# Side-chain swaps in an antibody Fv against adrenodoxin-like protein 2

The target was the 2Fe-2S ferredoxin-type domain of mitochondrial adrenodoxin-like protein 2 from *Arabidopsis thaliana*.

Target sequence: INVTFVDKDGEEIHIKVPVGMNILEAAHENDIELEGACEGSLACSTCHVIVMDTKYYNKLEEPTDEENDMLDLAFGLTATSRLGCQVIAKPELDGVRLAIPSAT

Starting heavy (HC) and light (LC) variable domains, each numbered sequentially: VH: EVQLVQSGAEVKKPGSSVKVSCKASGYTFRDAGISWVRQAPGQGLEWMGVIILQVNLINYAQKFQGRVTITADESTSTAYMELSSLRSEDTAVYYCARVPLSDSSLFDYWGQGTLVTVSS VL: NFMLTQPHSVSESPGKTVTISCTRSSGSIDSHNVQWYQQRPGSAPTTVIYEDDKRPSGVPDRFSGSIDSSSNSASLTISGLKTEDEADYYCQSFDNDTSSVVFGGGTKLTVL

Backbone model:
Amino acid sequence: INVTFVDKDGEEIHIKVPVGMNILEAAHENDIELEGACEGSLACSTCHVIVMDTKYYNKLEEPTDEENDMLDLAFGLTATSRLGCQVIAKPELDGVRLAIPSAT
Amino acid sequence: EVQLVQSGAEVKKPGSSVKVSCKASGYTFRDAGISWVRQAPGQGLEWMGVIILQVNLINYAQKFQGRVTITADESTSTAYMELSSLRSEDTAVYYCARVPLSDSSLFDYWGQGTLVTVSS
Amino acid sequence: NFMLTQPHSVSESPGKTVTISCTRSSGSIDSHNVQWYQQRPGSAPTTVIYEDDKRPSGVPDRFSGSIDSSSNSASLTISGLKTEDEADYYCQSFDNDTSSVVFGGGTKLTVL
């Protein structure tokens, strides 16, 4: 599927992601700086991404209570924030735009 | 509540530049973006570009690339749009609008508009 | 790069229903949310529909939005027309290829 990342420097990067790959893995394979301190284990909130369009956000499975608990610790939460390790590429997400929050 | 208050009307000569301000209040400024949209007299809406500080994003419409500069000053909660090399076709009302991070295509609050008249 | 085409004008009597179309020229209308804006003369636009079919707080439920994938179009429907509904209406979507907002050409609604 086609994914657009807005990296921490505001650059839009267009990548192709295999179905079944999570967004944290996809970012790392394409040399996009997305933190993954807990390597997808839901023990941290460093892989925080913002889904920039509600049409795509609403196609995601609802976050688990565990994901929501970790998101509450994330910097710069929005209504469409997710952990990148929990966002799995599927055909319905083709064209999704994801932003990495900027630390001030 | 949320308000976007723009600077006043301007009259400019061809070849000059204009800088319009948009002061935001009622929310944490960096939690949403500011987009700029213009409307020539009797015409439709035309998107110019957006700034979203939270994700360091600045995008311009292709038509304005090279002539428009969009900036923001977080300390004053103010966004700016500067359009250079003005022509008579740039006569329009210029609006700022708030862009929620959850939907980067949505304009949920609009400024009152700033009339910029370009005439010799 | 796509265009959103709206009728230039529509008119209808008070109390009746009007539908304003918004047709996408290439790519799928379903690929991004469609918003609708109302602009009364001399005023800034205001949002009347977002996310295809949702109403902001304060917008009457006689305003509704819909998507028709088969005709590649969105529609704004206003029932129970009132004279205060006389305005210009713009549909709007997003072009992922150019990362740009796209507005329809606008429709002038006259309530006669």
């Amino acid at each position: 599927i086609n994914v657009t990342f807005v990296d921490k420097d505001g650059e839009e990067i267009h990548i192709k992601v295999p179905v079944g790959m999570n967004i944290l893995e996809a970012a790392h394979e394409n040399d996009i700086e997305l933190e993954g301190a807990c390597e997808g284990s839901l023990a941290c909130s460093t892989c925080h991404v913002i889904v920039m369009d509600t049409k795509y956000y609403n196609k995601l499975e609802e976050p688990t209570d565990e994901e929501n608990d970790m998101l509450d610790l994330a910097f710069g939460l929005t209504a469409t924030s997710r952990l990148g390790c929990q966002v799995i590429a599927k055909p319905e997400l083709d064209g999704v735009r994801l932003a990495i929050p900027s630390a001030t | 509540e949320v308000q976007l208050v723009q600077s006043g009307a301007e009259v400019k000569k061809p070849g000059s530049s204009v800088k319009v301000s948009c002061k935001a209040s009622g929310y944490t400024f960096r939690d949403a973006g500011i987009s700029w949209v213009r409307q020539a007299p009797g015409q439709g809406l035309e998107w110019m570009g957006v700034i979203i500080l939270q994700v360091n994003l600045i995008n311009y419409a292709q038509k304005f690339q090279g002539r428009v500069t969009i900036t923001a000053d977080e300390s004053t909660s103010t966004a700016y749009m500067e359009l250079s090399s003005l022509r008579s076709e740039d006569t329009a009302v210029y609006y700022c609008a708030r862009v929620p991070l959850s939907d980067s295509s949505l304009f949920d609050y609009w400024g009152q508009g700033t009339l910029v008249t370009v005439s010799s | 790069n796509f265009m959103l085409t709206q009728p230039h004008s529509v008119s209808e009597s008070p109390g009746k229903t009007v539908t304003i179309s918004c047709t996408r020229s290439s790519g799928s209308i379903d690929s991004h949310n469609v918003q609708w804006y109302q602009q009364r003369p001399g005023s800034a636009p205001t949002t009347v529909i977002y996310e295809d079919d949702k109403r902001p707080s304060g917008v009457p439920d006689r305003f509704s939005g819909s998507i028709d994938s088969s005709s590649n179009s969105a529609s704004l429907t206003i029932s129970g027309l009132k004279t205060e509904d006389e305005a210009d209406y713009y549909c709007q979507s997003f072009d992922n290829d150019t990362s740009s907002v796209v507005f329809g050409g606008g429709t002038k609604l006259t309530v006669l």

Nothing was measured in the laboratory: all structures and outcomes were computational predictions.

## Trial 1: HC S104L and HC S105R

HC S104L with HC S105R was predicted to weaken binding relative to the starting design, which remained the reference (the best design so far). HC S104 had hydrogen-bonded to target R97 and the backbone of target M52, whereas leucine only packed against M52. HC R105 bonded to that backbone but brought a positive charge near target R97. Lost bonds or repulsion could explain the result.

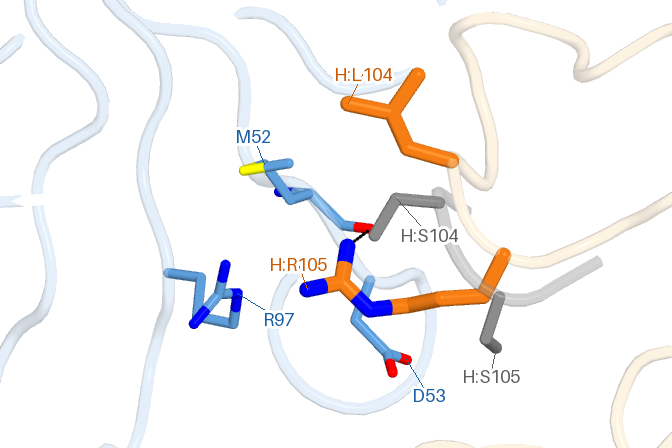
HC S104L and S105R beside target M52, D53 and R97, with old side chains gray, new ones orange and target residues blue. Throughout, dashed lines are the polar contacts of just the one model drawn; the description keeps to bonds found in a majority of the models.

## Trial 2: LC D30E and LC E51T

With LC D30E and LC E51T, the modelled binder appeared to bind slightly less tightly. The backbone of LC D30 had hydrogen-bonded to target K55, but glutamate made no lasting contact. LC T51 rested against target K55, giving up a hydrogen bond and packing with target T54. Either loss may have contributed.

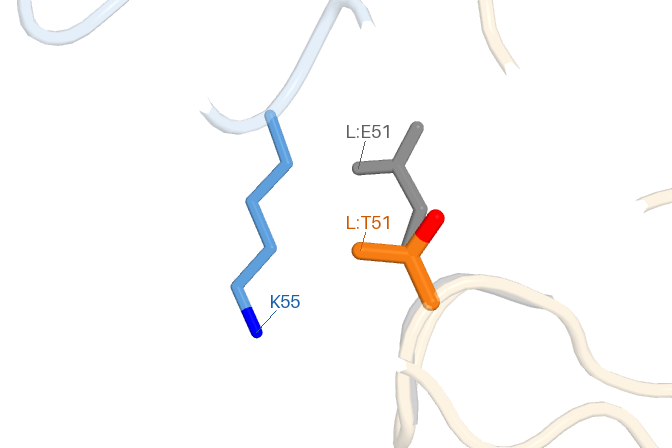
LC E51T beside target K55, with the old binder superimposed on the new pose.

## Trial 3: HC R30S and LC E51N

Against the reference, HC R30S with LC E51N was computed to be about equivalent. HC R30 had only grazed target S102 and T104, so serine had little to lose. LC N51 kept the hydrogen bond to target T54, suggesting that this contact did not need a negative charge. Neither swap was retained.

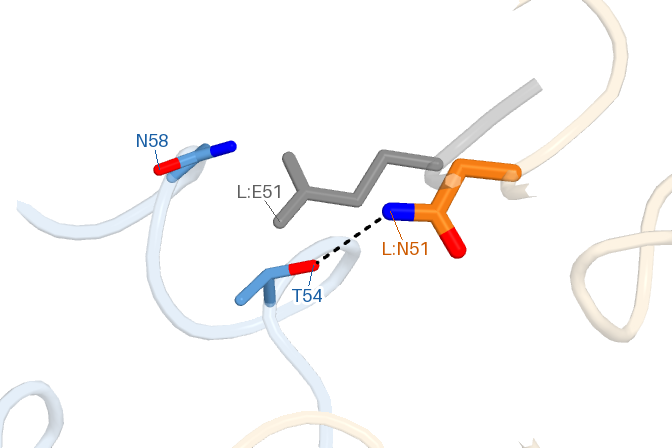
LC E51N with target T54 and N58.

## Trial 4: HC D103N and HC S104M

HC D103N with HC S104M left predicted binding essentially unchanged, and the reference stood. Asparagine removed a negative charge near target D53. Methionine preserved the backbone hydrogen bond and packing with target M52 but lost the bond to target R97. Relief of repulsion may have offset that loss, or both effects may have been small.

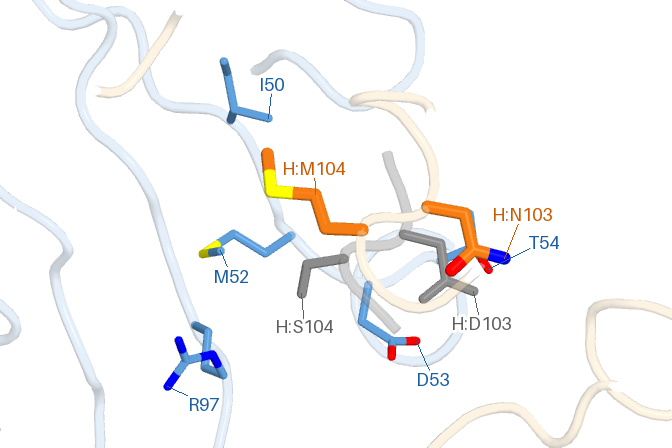
HC D103N and S104M among target I50, M52, D53, T54 and R97.

## Trial 5: HC R30H and HC N56S

With HC R30H and HC N56S, the binder was expected to bind about as tightly as before. HC H30 packed against target T104. HC S56 reproduced the asparagine's contacts, hydrogen-bonding to target S102 and the target K8 backbone while touching target D9. A small polar side chain seemed sufficient there, but the pair was not kept.

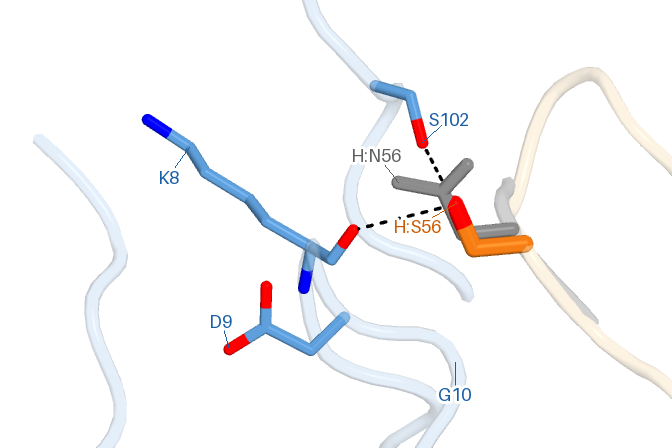
HC N56S near target K8, D9, G10 and S102.

## Trial 6: HC S104E

Compared with the reference, HC S104E was predicted to bind better. Glutamate retained serine's backbone bond and packing with target M52. It also lay against target R97 and replaced the hydrogen bond to that residue with a salt bridge. The gain belonged to this single swap, probably because a longer, acidic side chain complemented the arginine. This design became the reference.

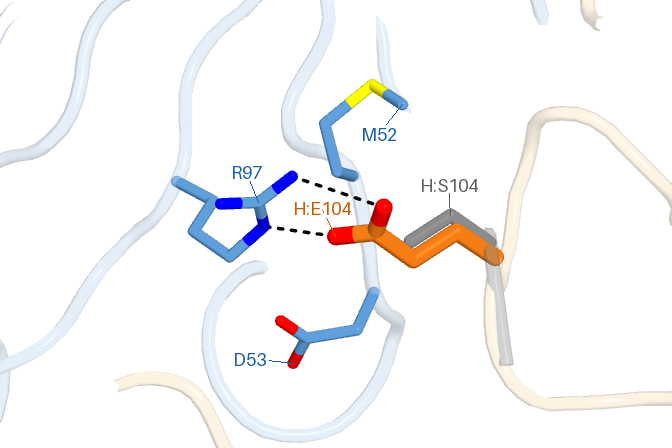
HC S104E with target M52, D53 and R97.

## Trial 7: HC S102D and LC N96V

HC S102D with LC N96V weakened predicted binding. HC D102 touched target T80 but lacked serine's backbone-to-backbone hydrogen bond with target T54. LC N96 had bonded to the backbone of target G95, whereas the nonpolar valine only leaned on target R97. Both swaps traded a hydrogen bond for packing, and their effects could not be separated.

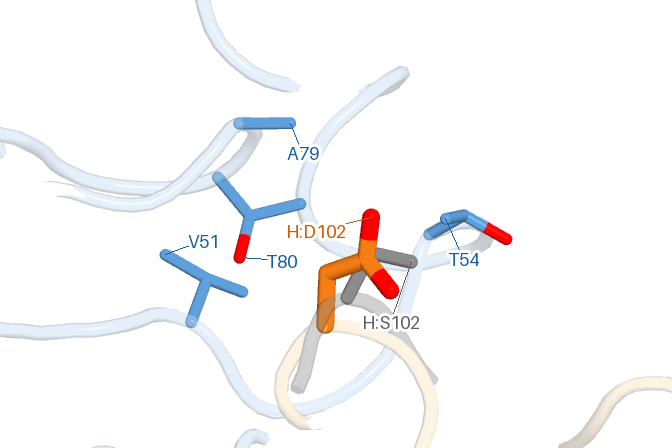
HC S102D near target V51, T54, A79 and T80.

## Trial 8: HC L57Y and LC F94Y

With HC L57Y and LC F94Y, the binder appeared to bind slightly more tightly in the prediction. HC Y57 kept leucine's packing against target V6 and E12 and added hydrogen bonds to target E12 and R97. LC Y94 still lay against target R97 and now bonded to it too. The hydroxyls thus added polar contacts without sacrificing packing, although HC N59 lost its bond to target E12, perhaps limiting the gain. Both swaps entered the reference.

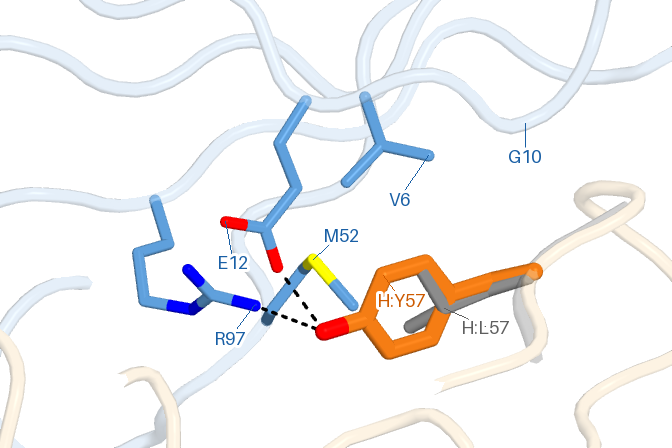
HC L57Y among target V6, G10, E12, M52 and R97.

## Trial 9: HC Q54S

Set against the reference, HC Q54S gave a comparable prediction and was not adopted. Serine lost glutamine's hydrogen bond to the target G76 backbone but kept the main-chain bond with target S102. The G76 bond seemed dispensable, although new contacts from HC R30 and HC S102 may have compensated.

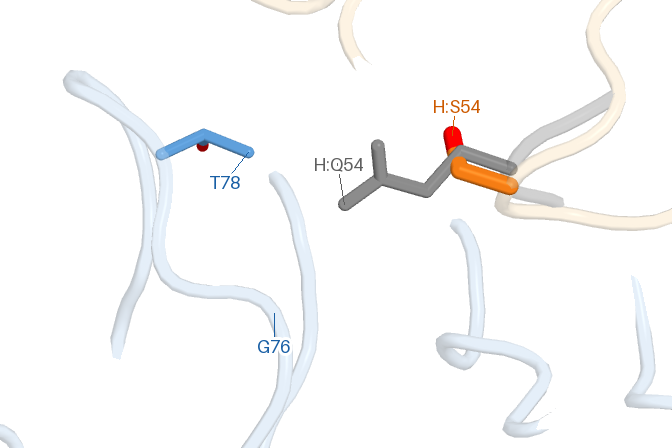
HC Q54S beside target G76 and T78.

## Trial 10: LC E51N and LC Y94E

LC E51N with LC Y94E was predicted to weaken binding greatly. LC Y94 had packed against and bonded to target R97; glutamate formed no salt bridge there and instead sat near the like-charged target D53. LC N51 only brushed target T54, and LC N96 and S99 lost their bonds to target G95 and E12. Since LC E51N had been tolerated in trial 3, LC Y94E was the likelier cause, though it was not tested alone.

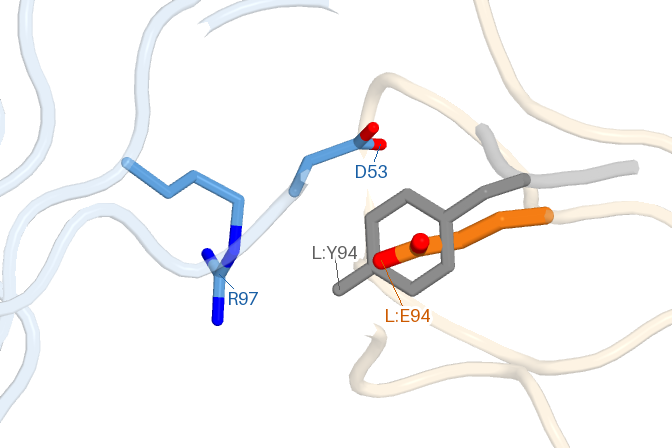
LC Y94E with target D53 and R97.

## Trial 11: HC S102M

With HC S102M, the modelled binder held the target slightly less tightly. Methionine kept the backbone bond with target T54 and added packing there. Elsewhere, however, HC E104 came near the like charge of target D53, and contacts with target K55, T78 and S102 were lost. The larger side chain may have shifted the surrounding interface.

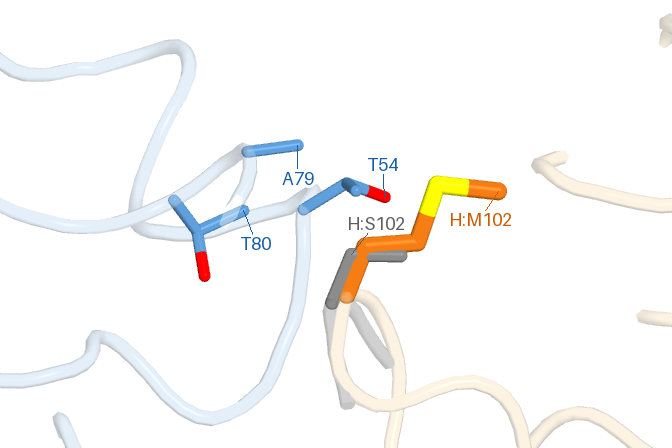
HC S102M near target T54, A79 and T80.

## Trial 12: HC Y57L and LC N96T

Relative to the reference, HC Y57L with LC N96T was computed to be worse. Leucine still touched target V6 and E12 but could not make tyrosine's hydrogen bonds to target E12 and R97. LC T96, like valine in trial 7, exchanged the bond to target G95 for packing against target R97. Either loss could account for the decline.

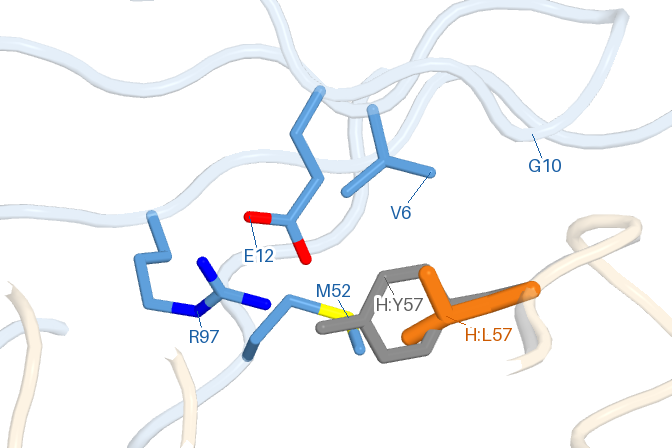
HC Y57L among target V6, G10, E12, M52 and R97.

## Trial 13: HC Y57F and LC D52Y

HC Y57F with LC D52Y sharply weakened predicted binding. The binder could not be placed reliably on the target, so no new contacts could be interpreted. Chemically, the swaps removed the hydroxyl that had bonded to target E12 and R97 and the carboxylate that had formed a salt bridge with target K55. Which mattered more remained unresolved.

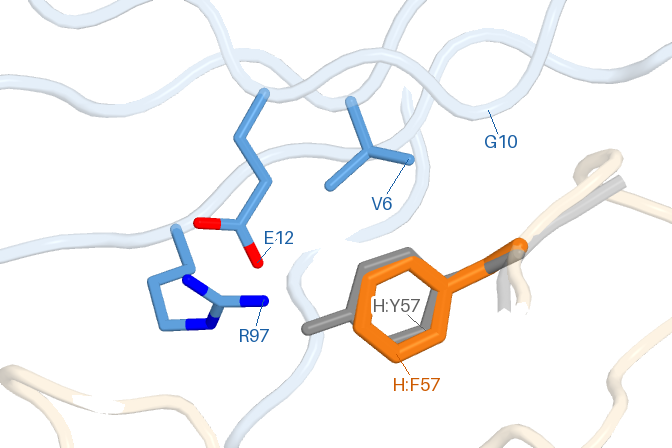
HC Y57F with target V6, G10, E12 and R97.

## Trial 14: HC Q54M and HC V55I

With HC Q54M and HC V55I, the binder was expected to bind more tightly. HC M54 packed against target G76 where glutamine had hydrogen-bonded, and it kept the main-chain bond with target S102. HC I55 contacted target A99 as valine had, with a larger side chain. Elsewhere, HC N56 gained contact with target D9, and HC S102 with target D53 and T80. Better nonpolar packing was a plausible reason, though neither swap was isolated. Both were carried into the reference.

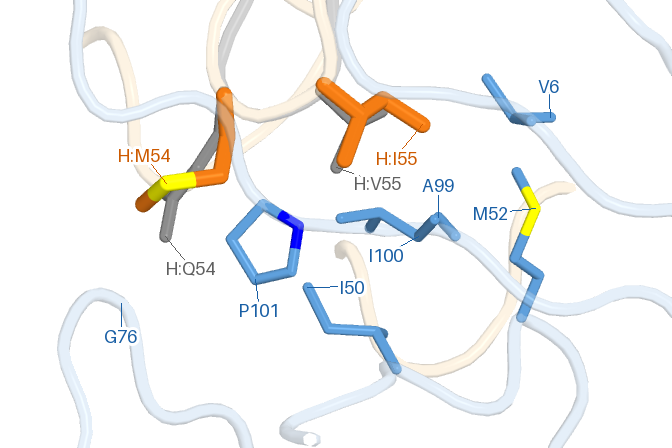
HC Q54M and V55I among target V6, I50, M52, G76, A99, I100 and P101.

## Trial 15: HC Y57K and LC Y94F

Against the reference, HC Y57K with LC Y94F fared worse in the prediction. Lysine formed a salt bridge with target E12, but it lost the ring's packing against target V6 and E12 and placed a positive charge near target R97. LC F94 stayed against that arginine without hydrogen-bonding to it. The new salt bridge apparently did not make up for these changes.

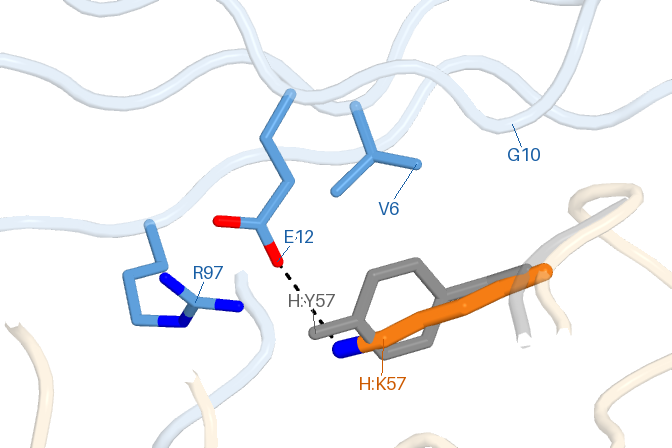
HC Y57K near target V6, G10, E12 and R97.

## Trial 16: LC Y94F

LC Y94F alone left predicted binding about the same and was not retained. Phenylalanine lost the hydrogen bond to target R97 but preserved the packing, suggesting that the ring mattered more than its hydroxyl. This pointed to HC Y57K as the main liability in trial 15 and, less directly, to HC L57Y as the source of the slight gain in trial 8.

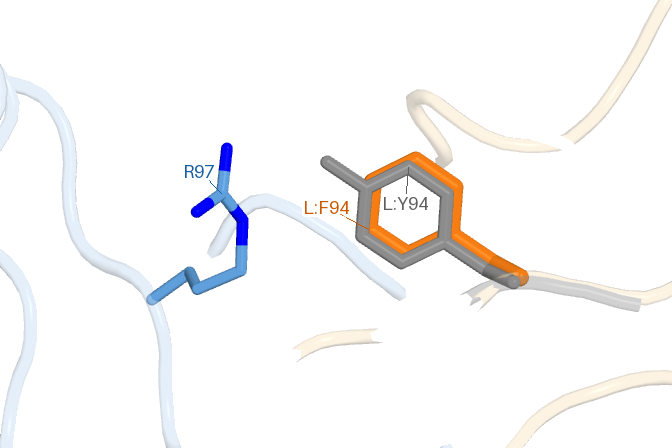
LC Y94F beside target R97.

## Final design and interface preferences

The best design came from trial 14 and carried HC Q54M, V55I, L57Y and S104E with LC F94Y. It was predicted to bind far better than the starting design, with moderate confidence in the modelled interface.

Final sequences: VH: EVQLVQSGAEVKKPGSSVKVSCKASGYTFRDAGISWVRQAPGQGLEWMGVIILMINYINYAQKFQGRVTITADESTSTAYMELSSLRSEDTAVYYCARVPLSDESLFDYWGQGTLVTVSS VL: NFMLTQPHSVSESPGKTVTISCTRSSGSIDSHNVQWYQQRPGSAPTTVIYEDDKRPSGVPDRFSGSIDSSSNSASLTISGLKTEDEADYYCQSYDNDTSSVVFGGGTKLTVL

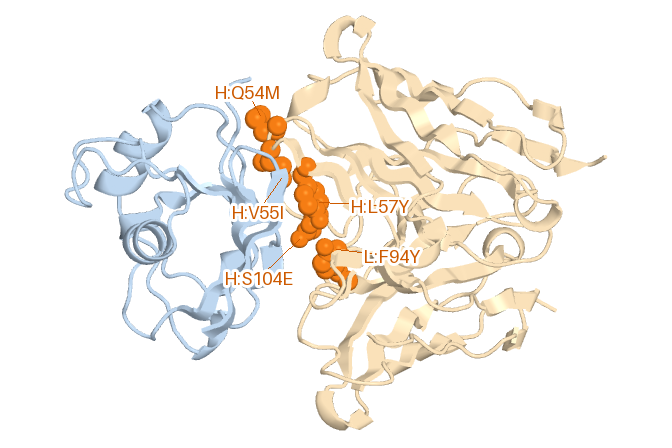
The final complex, with the target pale blue, the binder pale orange and side chains that differ from the start as orange spheres.

The predictions favored surrounding target R97 with a glutamate at HC 104, an aromatic ring at LC 94 and a tyrosine at HC 57 that also reached target V6 and E12. They also favored nonpolar side chains at HC 54 and 55, against target G76 and A99. Small polar residues suited HC 56 and HC 102. On the weaker evidence of paired swaps, they supported keeping LC N96 for the target G95 backbone, LC D52 for target K55 and a hydrogen-bonding partner for target T54 at LC 51.

Designs were predicted to fare worse when they put a positive charge near target R97, replaced the LC 94 ring with an acid near target D53, added bulk at HC 102 or gave up hydrogen bonds to the backbone of target M52, T54 or G95.